Target, a Roadblock/LAMTOR2 domain-containing protein from an Aquificaceae bacterium: MKNYIVSTIDGLPIENTFNIQKENEVAALTAALSGLSKGLREDLDLGEIGTIIISGDKGCYGMRYIDNERILGMMASDVTSENELLADIDNLTFAMQNNEISINSLAKV

Starting binder, an 88-residue minibinder: MITIRILNDGYEVIIRIRLYRDGEETSEFVVFPSGDHLLVFDLETSNVYAIRDADLWRPLKPGGVVRKRYRSSPDDYVEVEVELRRRS

The binder's first strand pairs with target strand Gly50–Ser55, between a target loop at Asp45–Ile49 and another at Gly56–Asp57. Alongside lies a hydrophobic helical face bearing target Leu36, Leu40 and Leu44. All structures and binding outcomes here are computed, not measured. Each variant is compared with the reference, the best design so far, and swaps always name binder residues.

## Positions 4 and 53

Ile4 rests on target Ile54, and Asp53 grazes target Leu36. How does Ile4→Met/Asp53→Val stack up against the reference?

It falls behind in predicted binding. Met4 keeps Ile54 and Val53 settles against Leu36, but binder Ile2 loses Ile54. The strand may sit less snugly, though neither swap is isolated.

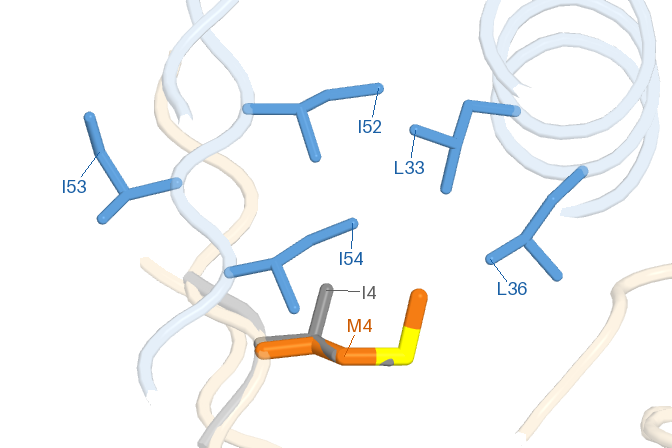
Ile4→Met near target Leu33, Leu36 and Ile54, with the old side chain gray, the new one orange and target residues blue. In every panel, a dashed line is a polar contact in that particular model; the text counts only contacts that most of the models share.

## Positions 27 and 84

Ser27 hydrogen-bonds to target Asp57, and Leu84 brushes target Leu46. Would you expect Ser27→Tyr/Leu84→Ala to help?

No, it is predicted to hinder binding. Tyr27 only skims Asp57 and Ala84 makes no lasting contact, so either loss could be responsible.

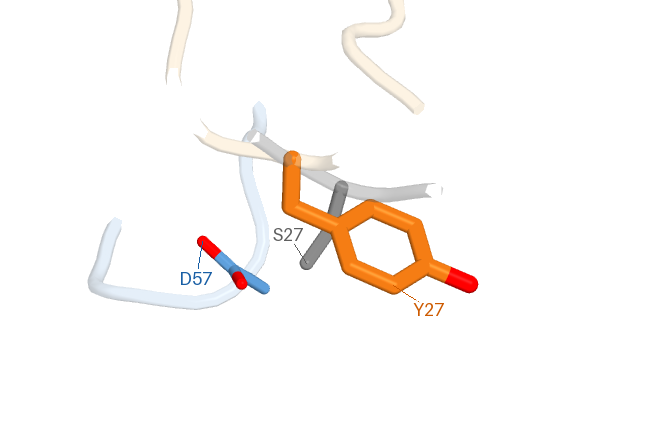
Ser27→Tyr beside target Asp57.

## Positions 4, 7 and 38

Ile4 touches target Ile54, and Leu38 target Leu36. Leu7 pairs with the target strand and lies against its Thr51 and Leu86. Is Ile4→Asn/Leu7→Gln/Leu38→Phe affinity-enhancing, affinity-reducing or neutral?

Strongly affinity-reducing, by prediction. No reliable bound arrangement emerges. Putting polar amides in two hydrophobic strand positions is a plausible cause.

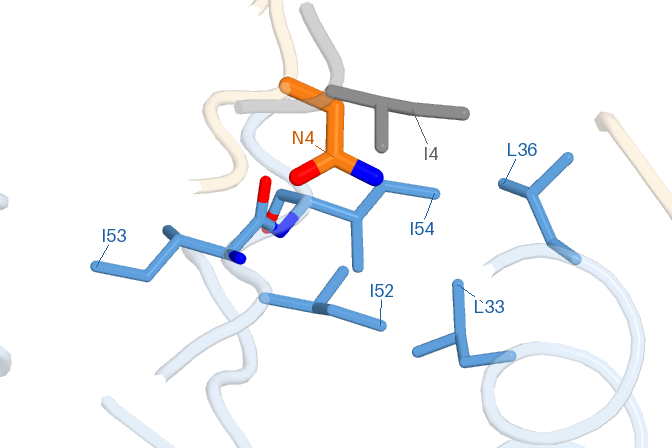
Ile4→Asn, laid onto the earlier design's pose, near target Leu33, Leu36 and Ile54.

## Position 5

Arg5 makes a backbone hydrogen bond with target Ile53 and a salt bridge with target Glu82. What is Arg5→Asn likely to do?

It likely diminishes binding. Asn5 keeps the backbone bond and trades the salt bridge for a hydrogen bond. The contacts do not settle whether charge is the cause.

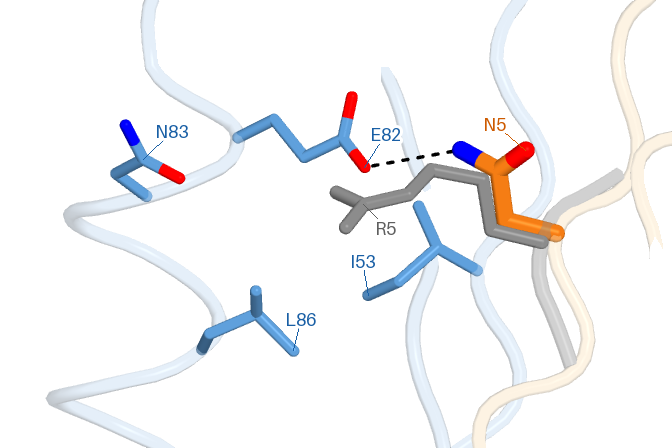
Arg5→Asn near target Ile53 and Glu82.

## Positions 8, 11 and 84

Asn8, Tyr11 and, faintly, Leu84 all touch target Leu46, and Asn8 also hydrogen-bonds to its backbone. Is Asn8→Asp/Tyr11→His/Leu84→Lys an upgrade?

No, it is a large predicted downgrade, with no dependable docking. Surrounding a leucine with charged and polar groups may be too costly.

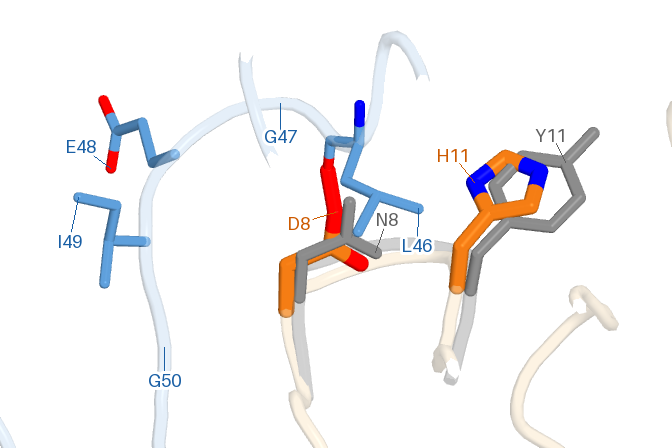
Asn8→Asp/Tyr11→His by target loop Leu46–Ile49.

## Position 2

Ile2 leans on target Ile54. How does Ile2→Val compare with the reference?

Predicted binding is roughly level. Val2 still reaches Ile54, although binder Leu60 loses target Leu44. A smaller branched side chain seems sufficient.

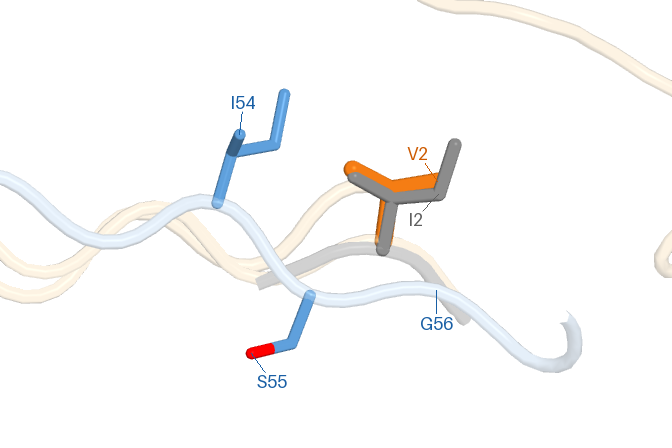
Ile2→Val beside target Ile54.

## Positions 5, 6 and 32

Arg5 bridges to target Glu82, Ile6 nestles among target Leu36, Leu40, Ile49 and Ile52, and Phe32 covers target Ala32. Should Arg5→Glu/Ile6→Val/Phe32→Tyr help?

No, modelled engagement seems unaffected. Glu5 keeps its backbone bond but faces a like charge, Val6 and binder Leu38 lose Leu36, and Tyr32 retains Ala32. The contacts do not explain this tolerance, but the salt bridge appears dispensable in this combination.

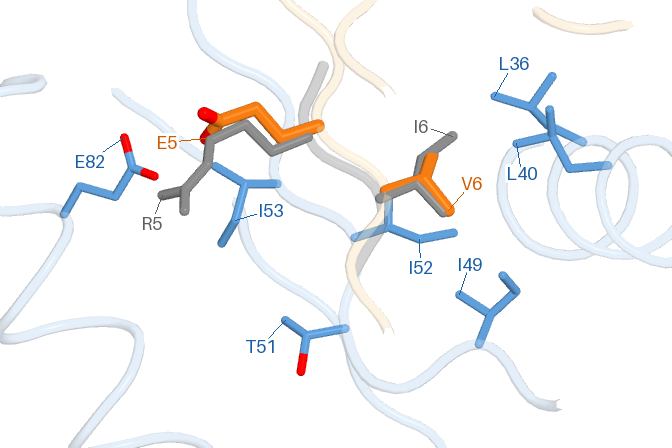
Ile6→Val/Arg5→Glu near target Leu40, Ile49, Ile52 and Glu82.

## Positions 2 and 58

Ile2 contacts target Ile54, while Arg58, in the binder's helix, has no regular target partner. How would you classify Ile2→Phe/Arg58→Ala?

It is predicted to reduce affinity. Phe2 keeps Ile54, Ala58 stays clear, and binder Leu60 loses target Leu44. That loss also accompanies the neutral Val2, so ring bulk or a change within the helix is a likelier cause.

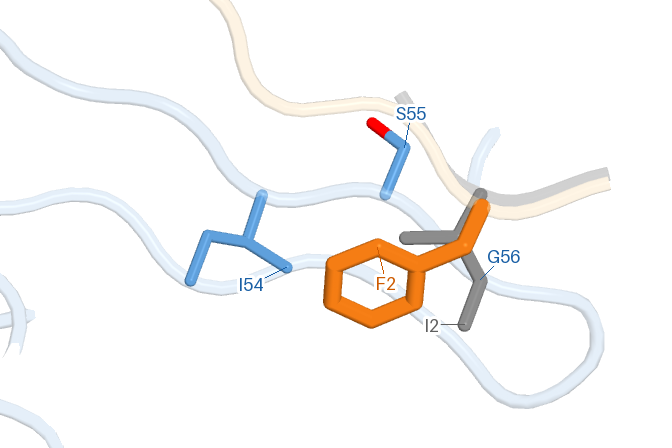
Ile2→Phe near target Ile54, Ser55 and Gly56.

## Position 8

Asn8 lies against target Leu46 and hydrogen-bonds to its backbone. What might Asn8→Ala do to binding?

It is predicted to enhance it, and this variant becomes the reference. Ala8 gives up the hydrogen bond but touches both Leu46 and target Ile49, while binder Asp9 gains a backbone bond with target Glu48. A small methyl group probably lets the two loops close together.

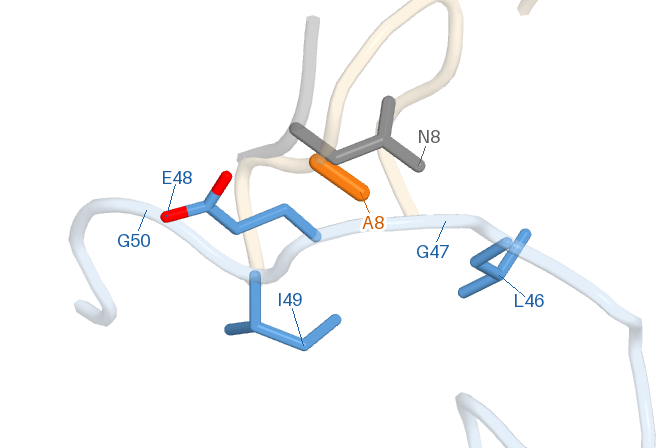
Asn8→Ala beside target Leu46, Glu48 and Ile49.

## Positions 7 and 10

Leu7 lies on target Thr51 and Leu86, and Gly10, in a loop, has no steady partner. Is Leu7→Trp/Gly10→Lys an upgrade?

Yes, a predicted upgrade, and both swaps carry forward. Trp7 preserves the strand pairing and also reaches target Ile53, while Lys10 grazes target Leu46. Binder Asp9 engages target Glu48 more fully, though binder Ile6 loses target Leu36 and Leu40. The broad indole may cover the strand better, but the swaps share the credit.

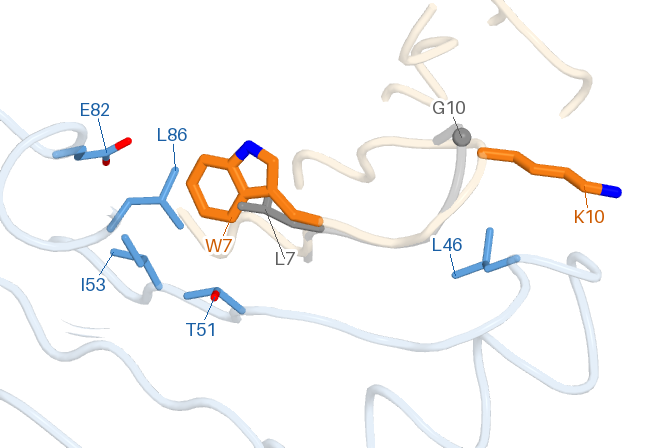
Leu7→Trp/Gly10→Lys near target Leu46, Thr51, Ile53 and Leu86.

## Positions 8, 9 and 53

Ala8 touches target Leu46 and Ile49, Asp9 hydrogen-bonds with target Glu48, and Asp53 skims target Leu36. Where does Ala8→Leu/Asp9→Arg/Asp53→Arg stand against the reference?

Far behind in predicted binding. Leu8 keeps both partners and Arg53 lies against Leu36, but Arg9 loses the hydrogen bonds to Glu48. Bulkier residues may push the loops apart, despite the favorable charge.

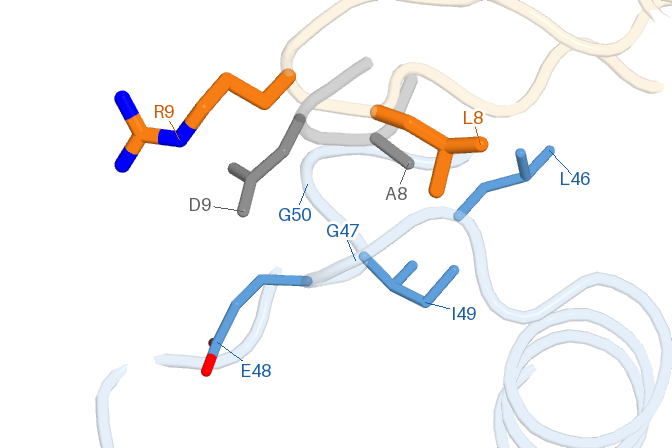
Ala8→Leu/Asp9→Arg along target Leu46–Gly50.

## Positions 11, 53 and 57

Tyr11 rests on target Leu46 and Asp53 grazes target Leu36. Trp57 spans target Leu36, Leu40, Asp43 and Leu44. Would you expect Tyr11→Arg/Asp53→Asn/Trp57→Phe to help?

Yes, it should help, and this becomes the reference. Arg11 forms a salt bridge with target Asp45 and hydrogen-bonds to its backbone. Asn53 still grazes Leu36, Phe57 keeps Leu40 and Leu44, and binder Lys10 settles onto target Leu46 and Gly47. A closer fit around this loop may explain the gain, though no swap is isolated.

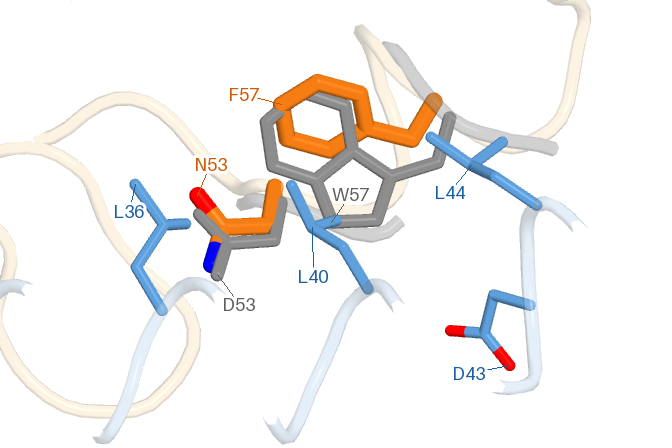
Trp57→Phe/Asp53→Asn facing target Leu36, Leu40, Asp43 and Leu44.

## Position 30

Val30, on the third strand, has no consistent target contact. Does Val30→Lys raise affinity, lower it or neither?

Neither, by prediction. Lys30 finds no lasting partner either, which probably explains the indifference.

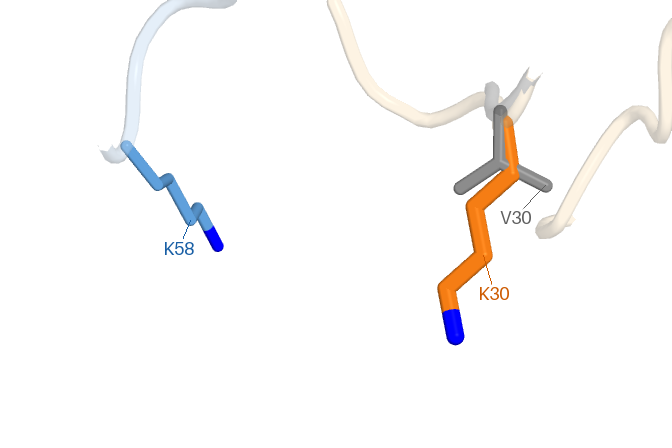
Val30→Lys with target Lys58.

## Positions 3, 7 and 11

Thr3 pairs with target Ser55, Trp7 now covers target Thr51, Ile53, Glu82 and Leu86, and Arg11 holds target Asp45. What is Thr3→Val/Trp7→Tyr/Arg11→Tyr likely to do?

Likely nothing to binding, so the reference stays. The strand pairing survives, Tyr7 keeps Thr51 and Leu86, and Tyr11 returns to target Leu46. Binder Arg5 regains its salt bridge with Glu82, perhaps offsetting the lost contacts.

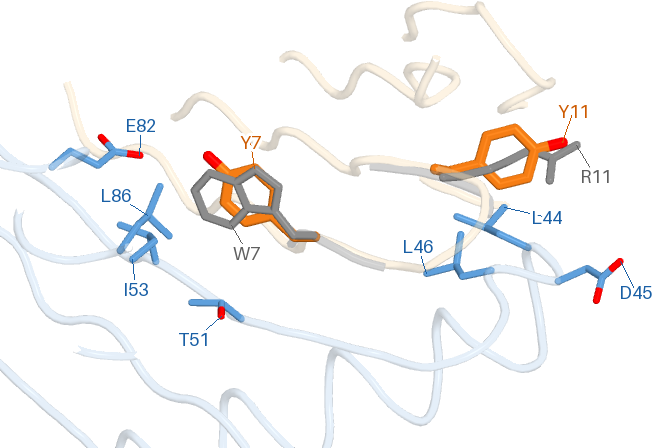
Trp7→Tyr/Arg11→Tyr near target Asp45, Leu46, Thr51 and Leu86.

## Positions 4, 53 and 57

Ile4 touches target Leu36 and Ile54, Asn53 brushes Leu36, and Phe57 covers target Leu40 and Leu44. Is Ile4→Phe/Asn53→Met/Phe57→Ile an upgrade?

No, it is a predicted downgrade. Phe4 trades Leu36 for target Leu33, Met53 makes only glancing contacts, and Ile57 keeps both leucines. Binder Phe32 loses target Ala28, hinting that extra bulk shifts the fit.

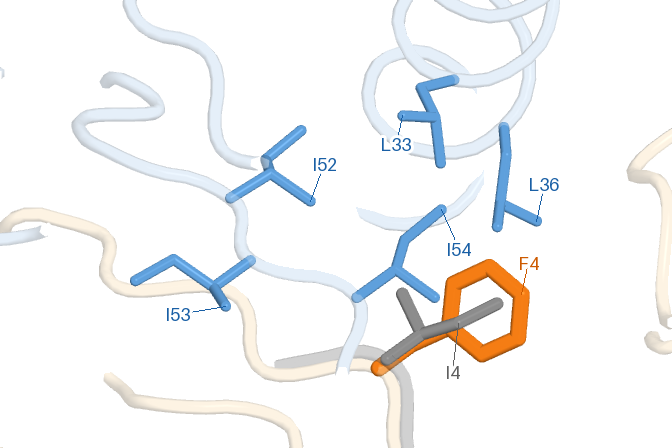
Ile4→Phe among target Leu33, Leu36 and Ile54.

## Positions 6, 7 and 8

Ile6 contacts target Ile49 and Ile52, Trp7 spreads over the target strand, and Ala8 meets target Leu46 and Ile49. How does Ile6→Thr/Trp7→Tyr/Ala8→Val compare?

Its predicted binding trails far behind. Thr6 trades Ile49 for target Leu40, and Tyr7 loses target Ile53 and Glu82. Val8 adds target Gly47, but binder Asp9 loses its hydrogen bonds to target Glu48. Crowding at position 8 and polarity at position 6 are both plausible causes.

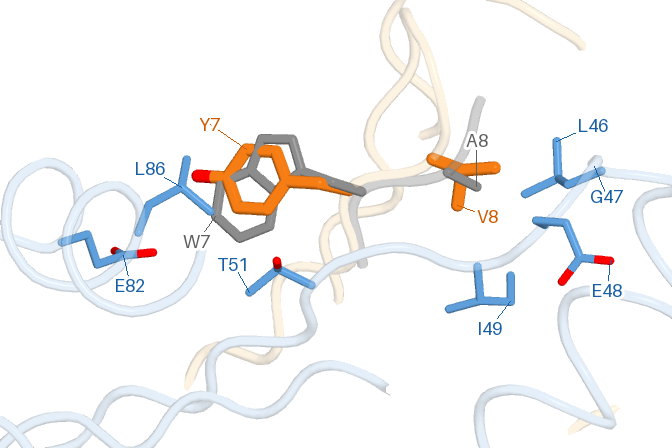
Trp7→Tyr/Ala8→Val near target Leu46–Ile49 and Thr51.

## Positions 7 and 8

Trp7 covers target Thr51, Ile53, Glu82 and Leu86, and Ala8 sits against target Leu46 and Ile49. Should Trp7→Tyr/Ala8→Asn help?

No, it should hinder engagement. Tyr7 keeps the strand pairing but lies only against Thr51. Asn8 hydrogen-bonds to the backbones of target Leu46 and Glu48, while binder Asp9 loses its bonds to Glu48. This echoes the earlier predicted advantage of alanine over asparagine.

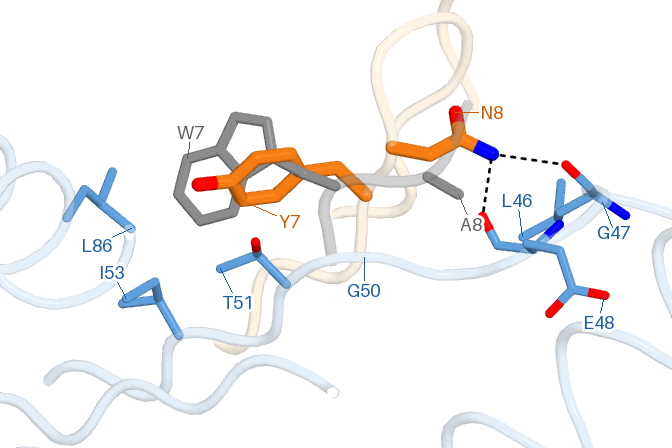
Trp7→Tyr/Ala8→Asn near target Leu46, Glu48 and Thr51.

## What this target wants

The best design carries Leu7→Trp/Asn8→Ala/Gly10→Lys/Tyr11→Arg/Asp53→Asn/Trp57→Phe. Its modelled interface is confident, and its predicted binding is far better than the starting binder's.

Final binder: MITIRIWADKREVIIRIRLYRDGEETSEFVVFPSGDHLLVFDLETSNVYAIRNADLFRPLKPGGVVRKRYRSSPDDYVEVEVELRRRS

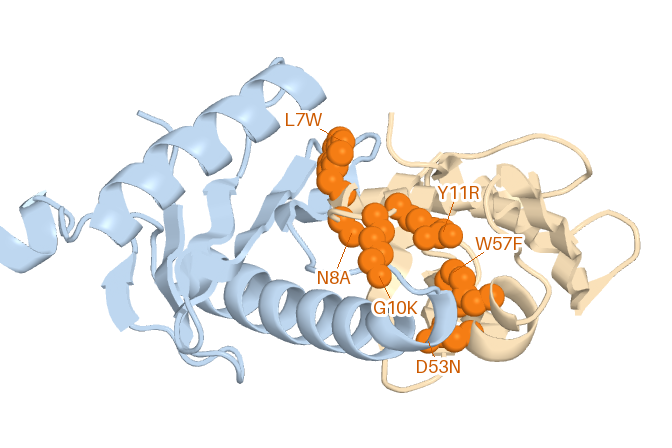
The final complex, with the target pale blue, the binder pale orange and side chains that differ from the start as orange spheres.

The predictions favor a first strand paired with target Gly50–Ser55, carrying branched hydrophobic side chains at binder positions 2, 4 and 6 and a broad aromatic at 7. The clearest preference is alanine at 8, which appears to let binder Asp9 hydrogen-bond with target Glu48. Binder Lys10 and Arg11 complement target Asp45, although tyrosine at 11 can serve in combination. Binder Phe32, Leu38 and Phe57 cover the target's helical face, and binder Ser27 hydrogen-bonds to target Asp57.

The predictions disfavor asparagine at binder position 5 or 8. They also warn, through combined swaps only, against larger residues at 2, 4, 8 or 9 and polar ones at 4, 6 or 7.